Target: Peptidase S24/S26A/S26B/S26C domain-containing protein, from Bacteroidota

Target sequence: MEIQTKQISNEKLFSCVKQAISEGKCARINVKGISMTPFLIDGRDEVFLDAVNPNEICVGMILFVEINNTYILHRVVYVSDNYVILRGDGNVSQSEKVSFEQIVAKVSAVIRNGKRINYRSYHWQLYALFWPKSHRMRILFLKIFRKLSKIKRIFSGTIA

Starting minibinder: DQYFIIESSDGTTTIFFKNEIDDGVVVVDLEPGATVEESYRERDENGDEVHYFIIRSKDGTRYRLRFNPNAPEGTVELVKIQ

Predicted starting complex, target first:
């Protein structure tokens, strides 16, 4: 089997991805960073990105959006006629107001340990429902998650 | 490291990798009919996190694509495993 390789700029990467999604192609991306913890974890999870119609957008969905030539993957916490407000699950208070024109895709599924978790599944819907909307409760849950995550990494990463 | 896997309905698959060396993007076009079955990352003998992809060609042969974003030369290697 032969492969063809080439190099492109970072700017061209994102325009290619946007065009592919608009054409109905299937896109899969690895999760990076901590802003969607505990739901999405860097190194554990990948996500599928699909085109999204503005009329299907609702609270609890995760969107891939363009902000100032960068891209973020955050949860919808509020929907209006003209914009949405996004917040990363791992962000205590920081949120983003985005217009519908900035929305590139929805996350249609998560791939975790070879399993696909569809955005319409009970697991997804229950998490979206229970994840605390209160600033104070998010602080508490994220502190607990980060402590448990640190303990788990110690046990899985240090047995040599 | 960030990667995207784009699969078209015509059976073409393209993988995009962020290259740590020159901040560019490496684009890998697979042969028609080839698909990505699995992706994972492991630490190699030098301590670098290396990305691996298990690729099935149209005839069913399996290959392992290795991408090391920190390699000083070619960041992509393909090895037959079946």
């Amino acid at each position: 089997m032969e492969i063809q390789t080439k190099q492109i700029s970072n700017e061209k990467l994102f325009s290619c991805v946007k065009q592919a999604i608009s054409e109905g192609k299937c896109a899969r991306i690895n999760v990076k960073g901590i802003s969607m913890t505990p739901f999405l974890i860097d190194g554990r999870d990948e996500v599928f990105l699909d085109a999204v119609n503005p009329n299907e957008i609702c609270v609890g969905m995760i969107l891939f959006v363009e902000i100032n030539n960068t891209y973020i993957l955050h949860r919808v916490v509020y929907v209006s006629d003209n914009y949405v407000i996004l917040r990363g699950d791992g962000n205590v208070s920081q949120s983003e107001k985005v217009s519908f024109e900035q929305i590139v895709a929805k996350v249609s599924a998560v791939i975790r340990n070879g399993k696909r978790i569809n955005y319409r599944s009970y697991h997804w819907q229950l998490y979206a429902l229970f994840w605390p909307k209160s600033h104070r409760m998010r602080i508490l849950f994220l502190k607990i998650f980060r402590k448990l995550s640190k303990i788990k990494r110690i046990f899985s990463g240090t047995i040599a | 490291d960030q990667y995207f896997i784009i699969e078209s309905s015509d059976g073409t698959t393209t993988i995009f990798f962020k290259n740590e060396i020159d901040d560019g993007v490496v684009v890998v076009d697979l042969e028609p009919g080839a698909t990505v079955e699995e992706s994972y990352r492991e630490r190699d003998e030098n301590g670098d996190e290396v990305h691996y992809f298990i690729i099935r060609s149209k005839d069913g042969t399996r290959y392992r694509l290795r991408f090391n974003p920190n390699a000083p030369e070619g960041t992509v290697e393909l090895v037959k495993i079946q």

All structures and binding effects described here were predicted by computation, and none was measured.

## Design 1: K18→P

Binder K18, in strand 2, only grazed target N10. With K18→P, the predicted interaction kept the strength of the starting design. The proline brushed target L13 instead, so one marginal contact apparently replaced another. The starting design remained the template, the best design so far and the base for the next mutation.

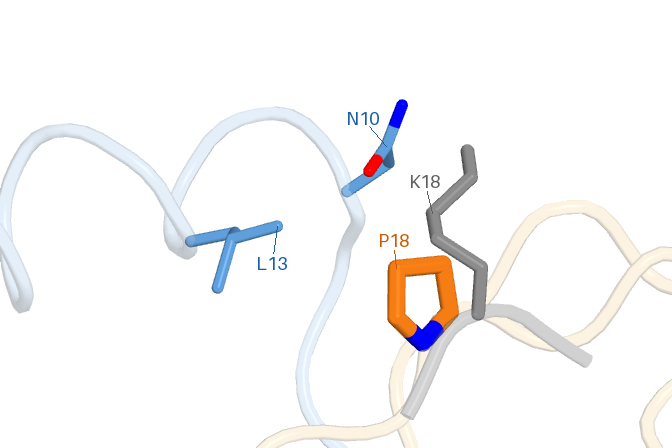
K18→P near target N10 and L13, with the old side chain gray, the new one orange and target residues blue. Here and below, any dashes link polar atoms that lie close in one sampled model; the discussion ignores those that don't recur across predictions.

## Design 2: F4→Y/V27→L/E31→L

Binder F4 sat among target L13, F14, V17, I29 and F64. Binder V27 lay against target K6 and I8, while E31 touched target M1 and hydrogen-bonded to the E2 backbone. Honestly, the mutant looked like a wash in the prediction, and the template stayed. Most contacts survived, though Y4 lost target F64 and L31 lost the hydrogen bond. Opposing effects could have cancelled.

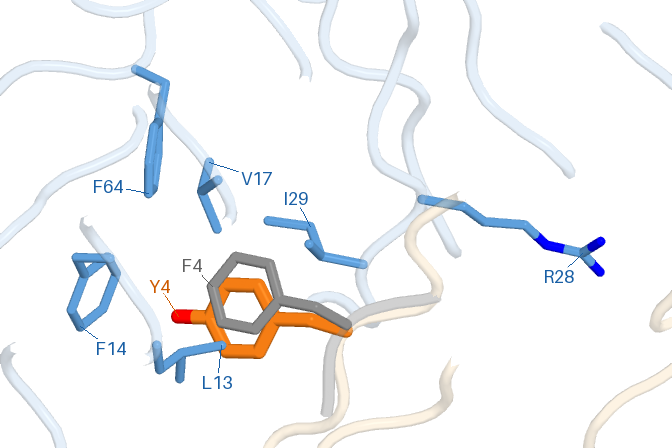
F4→Y among target L13, F14, V17, I29 and F64.

## Design 3: D22→R

Binder D22, in a loop, had no consistent contact with the target. Log: D22→R vs the template -> predicted better. The arginine only skimmed target Q7, but binder E20 gained contact with target K32, and the binder E73 backbone hydrogen-bonded to target Q7. The benefit may therefore have been indirect. This design became the template.

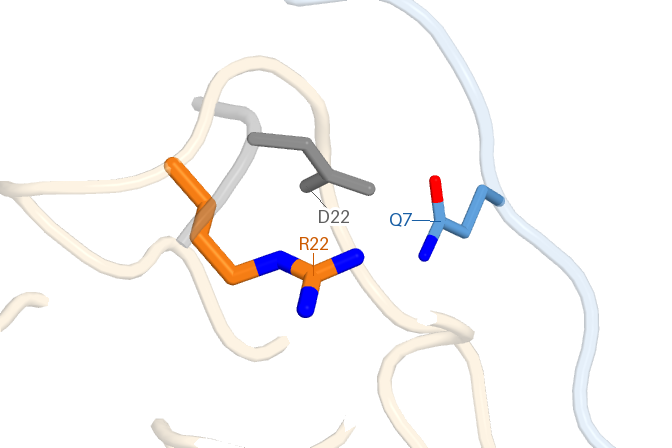
D22→R beside target Q7.

## Design 4: Y3→S/E20→L/D23→E

Binder Y3 rested on target N30 and E46 and hydrogen-bonded to the latter. Binder E20 formed a salt bridge with target K32, and D23 had no lasting contact. Carrying these mutations, the binder was predicted to be weaker than the template. S3 kept only the backbone bond to target N30, L20 lost the salt bridge, and E23 grazed target N10. Either loss could have mattered, but neither was isolated.

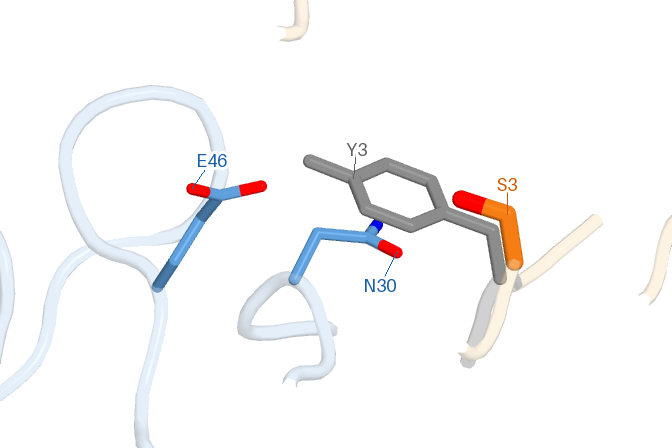
Y3→S beside target N30 and E46.

## Design 5: I6→Y

Binder I6, in strand 1, nestled against target A20, K25 and A27. The I6→Y variant lost predicted strength against the template. Both Y6 and binder S8 came away from target K25, and binder F4 left target L13. The large ring probably fitted poorly and disturbed its neighbors.

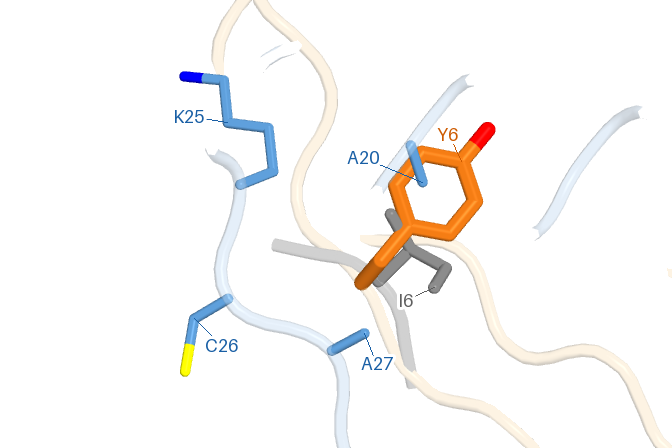
I6→Y with target A20, K25, C26 and A27.

## Design 6: V76→I

Binder loop residue V76 lightly touched target I3 and T5. The V76→I mutant looked computationally like a tie and was not kept. Isoleucine made the same faint contacts, so the extra carbon seemingly buried little more surface.

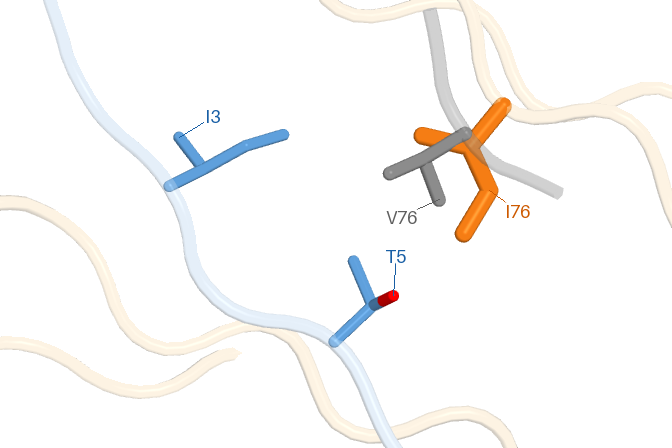
V76→I near target I3 and T5.

## Design 7: F16→A/R22→H/G74→L

Binder F16, in strand 2, covered target I8, L13 and C16, while binder R22 and G74 each grazed target Q7. Log: triple mutant vs the template -> predicted worse. A16 hardly reached target L13, H22 lost touch, and L74 stayed peripheral. Uncovering the hydrophobic patch was a plausible cost, though the previously helpful arginine was removed too.

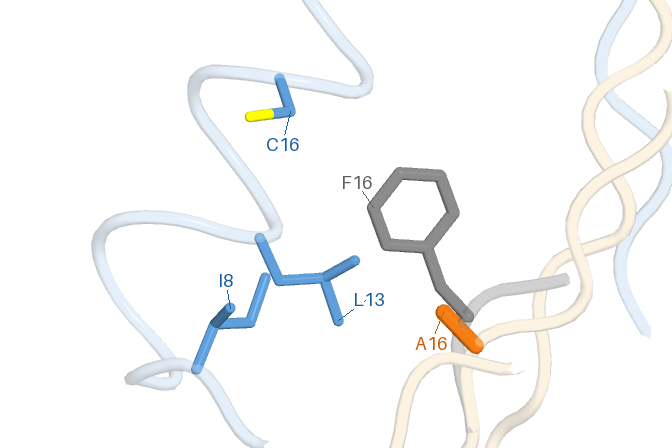
F16→A with target I8, L13 and C16.

## Design 8: F16→L

The same binder ring, over target I8, L13 and C16, was changed alone. Carrying F16→L, the binder was expected to bind about as well as the template, which stayed. Of those three, leucine held only L13, while binder D23 and G24 gained hydrogen bonds to target N10. A medium hydrophobic side chain apparently sufficed, perhaps helped by those bonds.

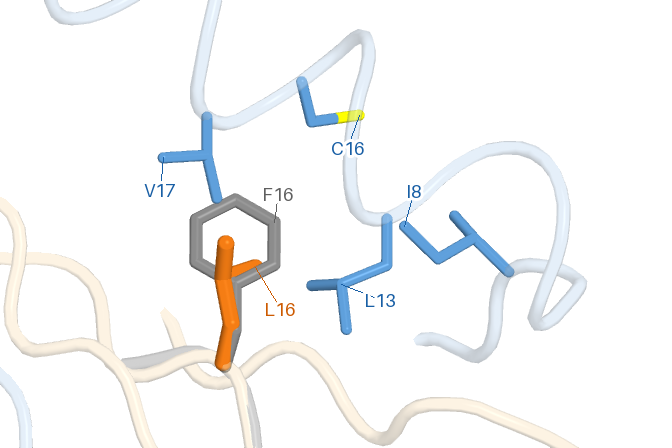
F16→L with target I8, L13, C16 and V17.

## Design 9: E7→L

Binder E7, in strand 1, met target C26 only through a backbone hydrogen bond. The modelled interaction of E7→L gained strength over the template. Leucine kept that bond and settled against target C26 and F48, a nonpolar surface that probably suited it better than a carboxylate. L7 was carried forward.

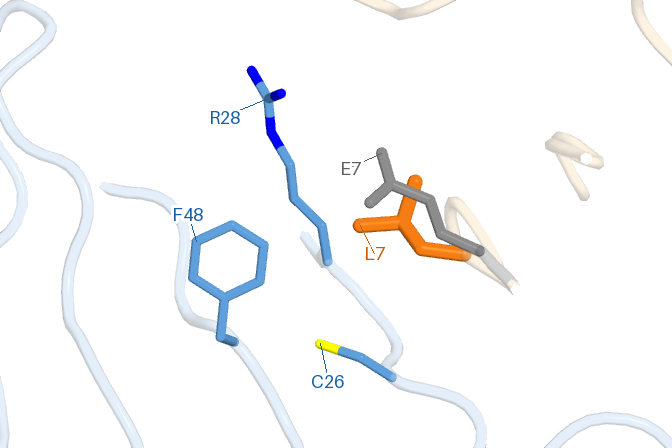
E7→L with target C26, R28 and F48.

## Design 10: I5→V/V26→A/V28→A

Binder I5 paired backbones with target R28 and leaned on it. In strand 3, binder V26 skimmed target K6 and Q7, and V28 rested on target I3 and T5. Honestly, the prediction looked like a large step backward. The binder shifted: V5 lost its pairing and met target V17 and I29, both alanines made only faint contact, and binder D1 and Q2 lost their bonds to target N30. Trimming three β-branched side chains together may have loosened the fit of both strands.

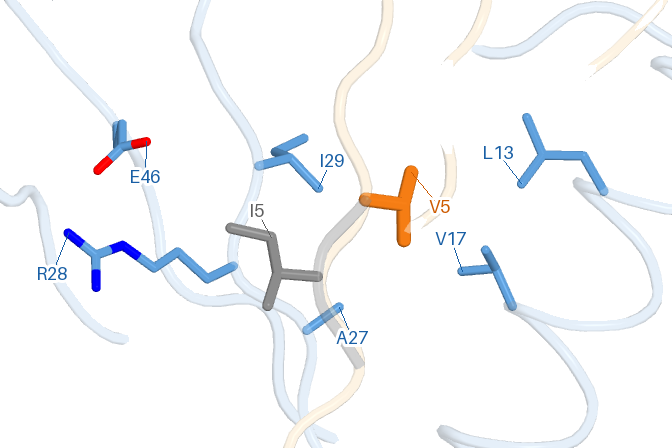
I5→V with target V17, R28, I29 and nearby residues.

## Design 11: D1→G/S9→P/G24→I

The backbones of binder D1 and G24 hydrogen-bonded to target N30 and N10, respectively, while binder S9 had no stable partner. Log: triple mutant vs the template -> predicted better. G1 kept its bond, P9 lay against the target loop at G24 and K25, and I24 reached target Q7. The added packing probably helped, though no single mutation could be credited. All three entered the template.

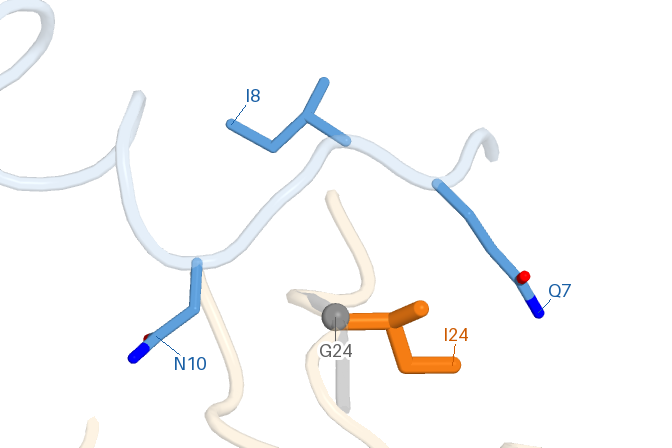
G24→I with target Q7, I8 and N10.

## Design 12: V25→F

Binder V25, in strand 3, paired backbones with target I8 and fitted among target I8, N10 and L13. Carrying V25→F, the binder was predicted to be weaker than the template. The pairing survived, but packing against target I8 was lost, and binder F16 parted from target C16. The ring was probably too bulky for this space.

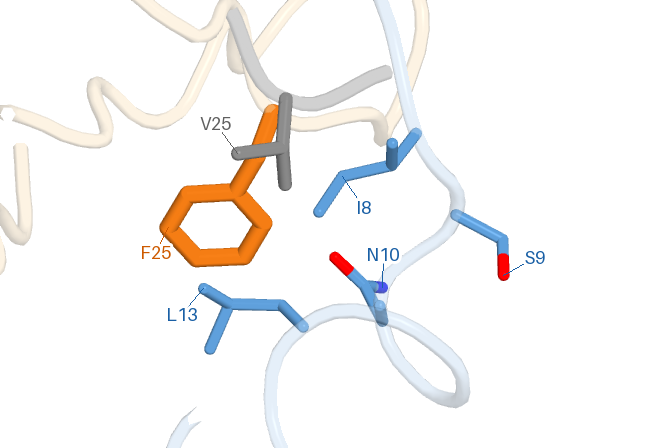
V25→F with target I8, S9, N10 and L13.

## Design 13: D29→W

Binder D29, further along strand 3, shared a backbone hydrogen bond with target Q4. The D29→W variant matched the template's predicted strength and was not kept. Tryptophan retained the bond and spread over target Q4, T5 and K6. However, binder V27 lost packing against target K6, as did binder F16 against target I8, possibly offsetting the gain.

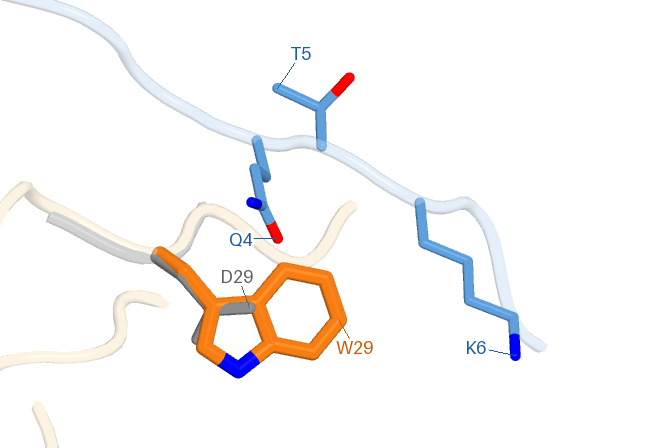
D29→W along target Q4, T5 and K6.

## Design 14: V36→E

Binder V36, in strand 4, just reached target R28. In the prediction, V36→E looked like a step backward. Glutamate formed a salt bridge with that arginine, but binder S39 lost its hydrogen bond to it. The new ion pair may not have repaid that loss and the cost of desolvating a charge.

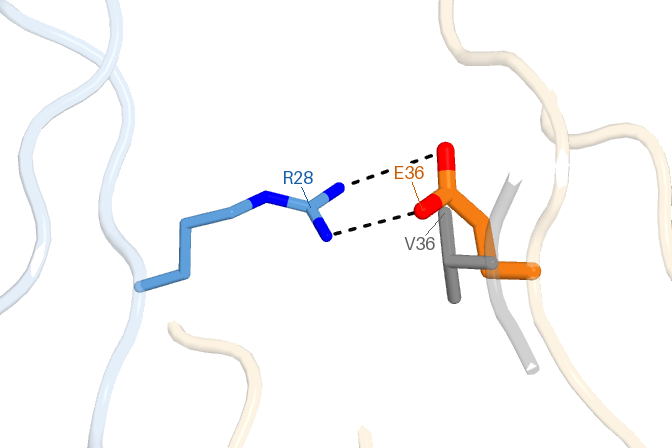
V36→E beside target R28.

## Design 15: P9→V

Binder P9 sat against target G24 and K25, just past strand 1. Log: P9→V vs the template -> predicted far worse. Valine only brushed target G24, binder L7 lost its packing against target C26, and binder S39 lost its bond to target R28. Proline's rigid ring probably supplied contact while holding the strand end in place.

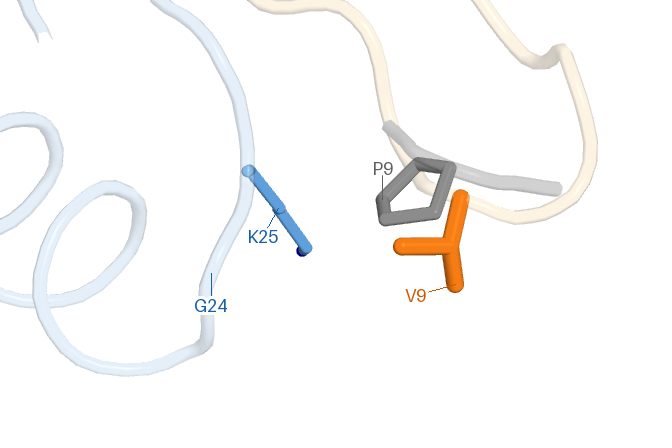
P9→V with target G24 and K25.

## Design 16: I6→L/I24→V/E31→W

Binder I6 contacted target A20, K25 and A27, and binder I24 met target Q7. Binder E31 lay against target M1 and E2, hydrogen-bonding to the latter's backbone. With these mutations, the binder was expected to be weaker than the template. L6 lost target K25, V24 made only glancing contacts, and W31 moved to target I3. Binder D29 also lost its pairing with target Q4, suggesting a frayed strand edge, though the cause was not isolated.

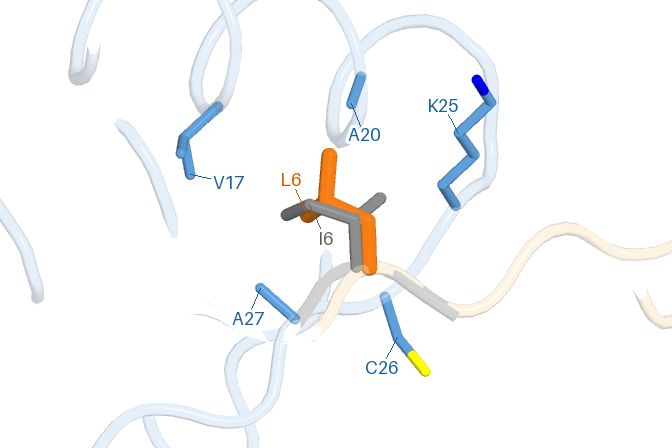
I6→L with target V17, A20, K25, C26 and A27.

## Design 17: E20→D

Binder loop residue E20 had no persistent target contact in this template. The E20→D variant held the same predicted strength and was not adopted. Aspartate found no partner either, and shortening a free side chain without changing its charge probably mattered little.

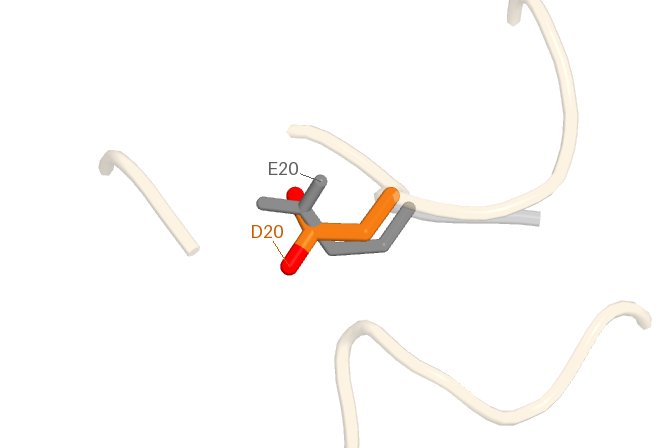
E20→D, with no target residue close enough to draw.

## Best design

Design 11 was the overall best, carrying D1→G/E7→L/S9→P/D22→R/G24→I. It was predicted to bind far better than the start, with a confidently modelled interface.

Final sequence: GQYFIILSPDGTTTIFFKNEIRDIVVVVDLEPGATVEESYRERDENGDEVHYFIIRSKDGTRYRLRFNPNAPEGTVELVKIQ

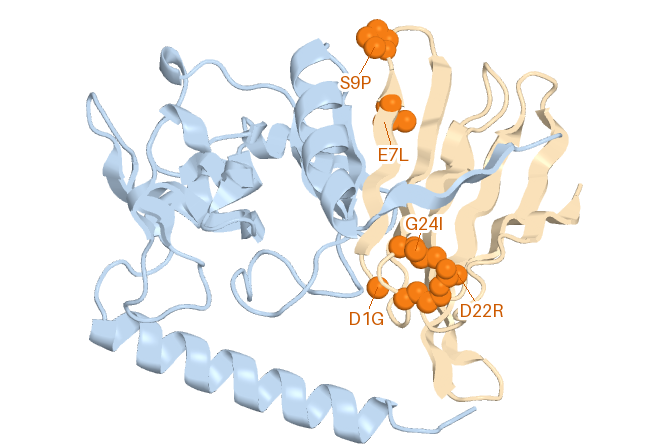
The final complex, with the target pale blue, the binder pale orange and side chains that differ from the start as orange spheres.

## What the predictions favored

The predictions favored two binder strands pairing backbone to backbone with the target. Binder positions 3, 5 and 7 ran along target N30, R28 and C26, and positions 25, 27 and 29 along target I8, K6 and Q4. Hydrophobic binder residues 4, 6 and 16 covered the target helix from L13 to A20, with isoleucine preferred at 6 and either phenylalanine or leucine accepted at 16. Binder Y3 and S39 supplied hydroxyls to target E46, while binder I55, Y63 and L78 surrounded target M1.

Single mutations supported binder leucine at 7 against target C26 and F48, proline at 9 against the adjoining loop, and arginine at 22, whose benefit direct contacts did not explain. Binder G1 and I24 arrived only as part of a group.

The predictions disfavored aromatic rings at binder positions 6 and 25, valine at 9, glutamate at 36, and shrinking 5, 26 and 28 together. An added salt bridge or a broader side chain brought no predicted gain at 36 or 29, where existing contacts were lost in exchange.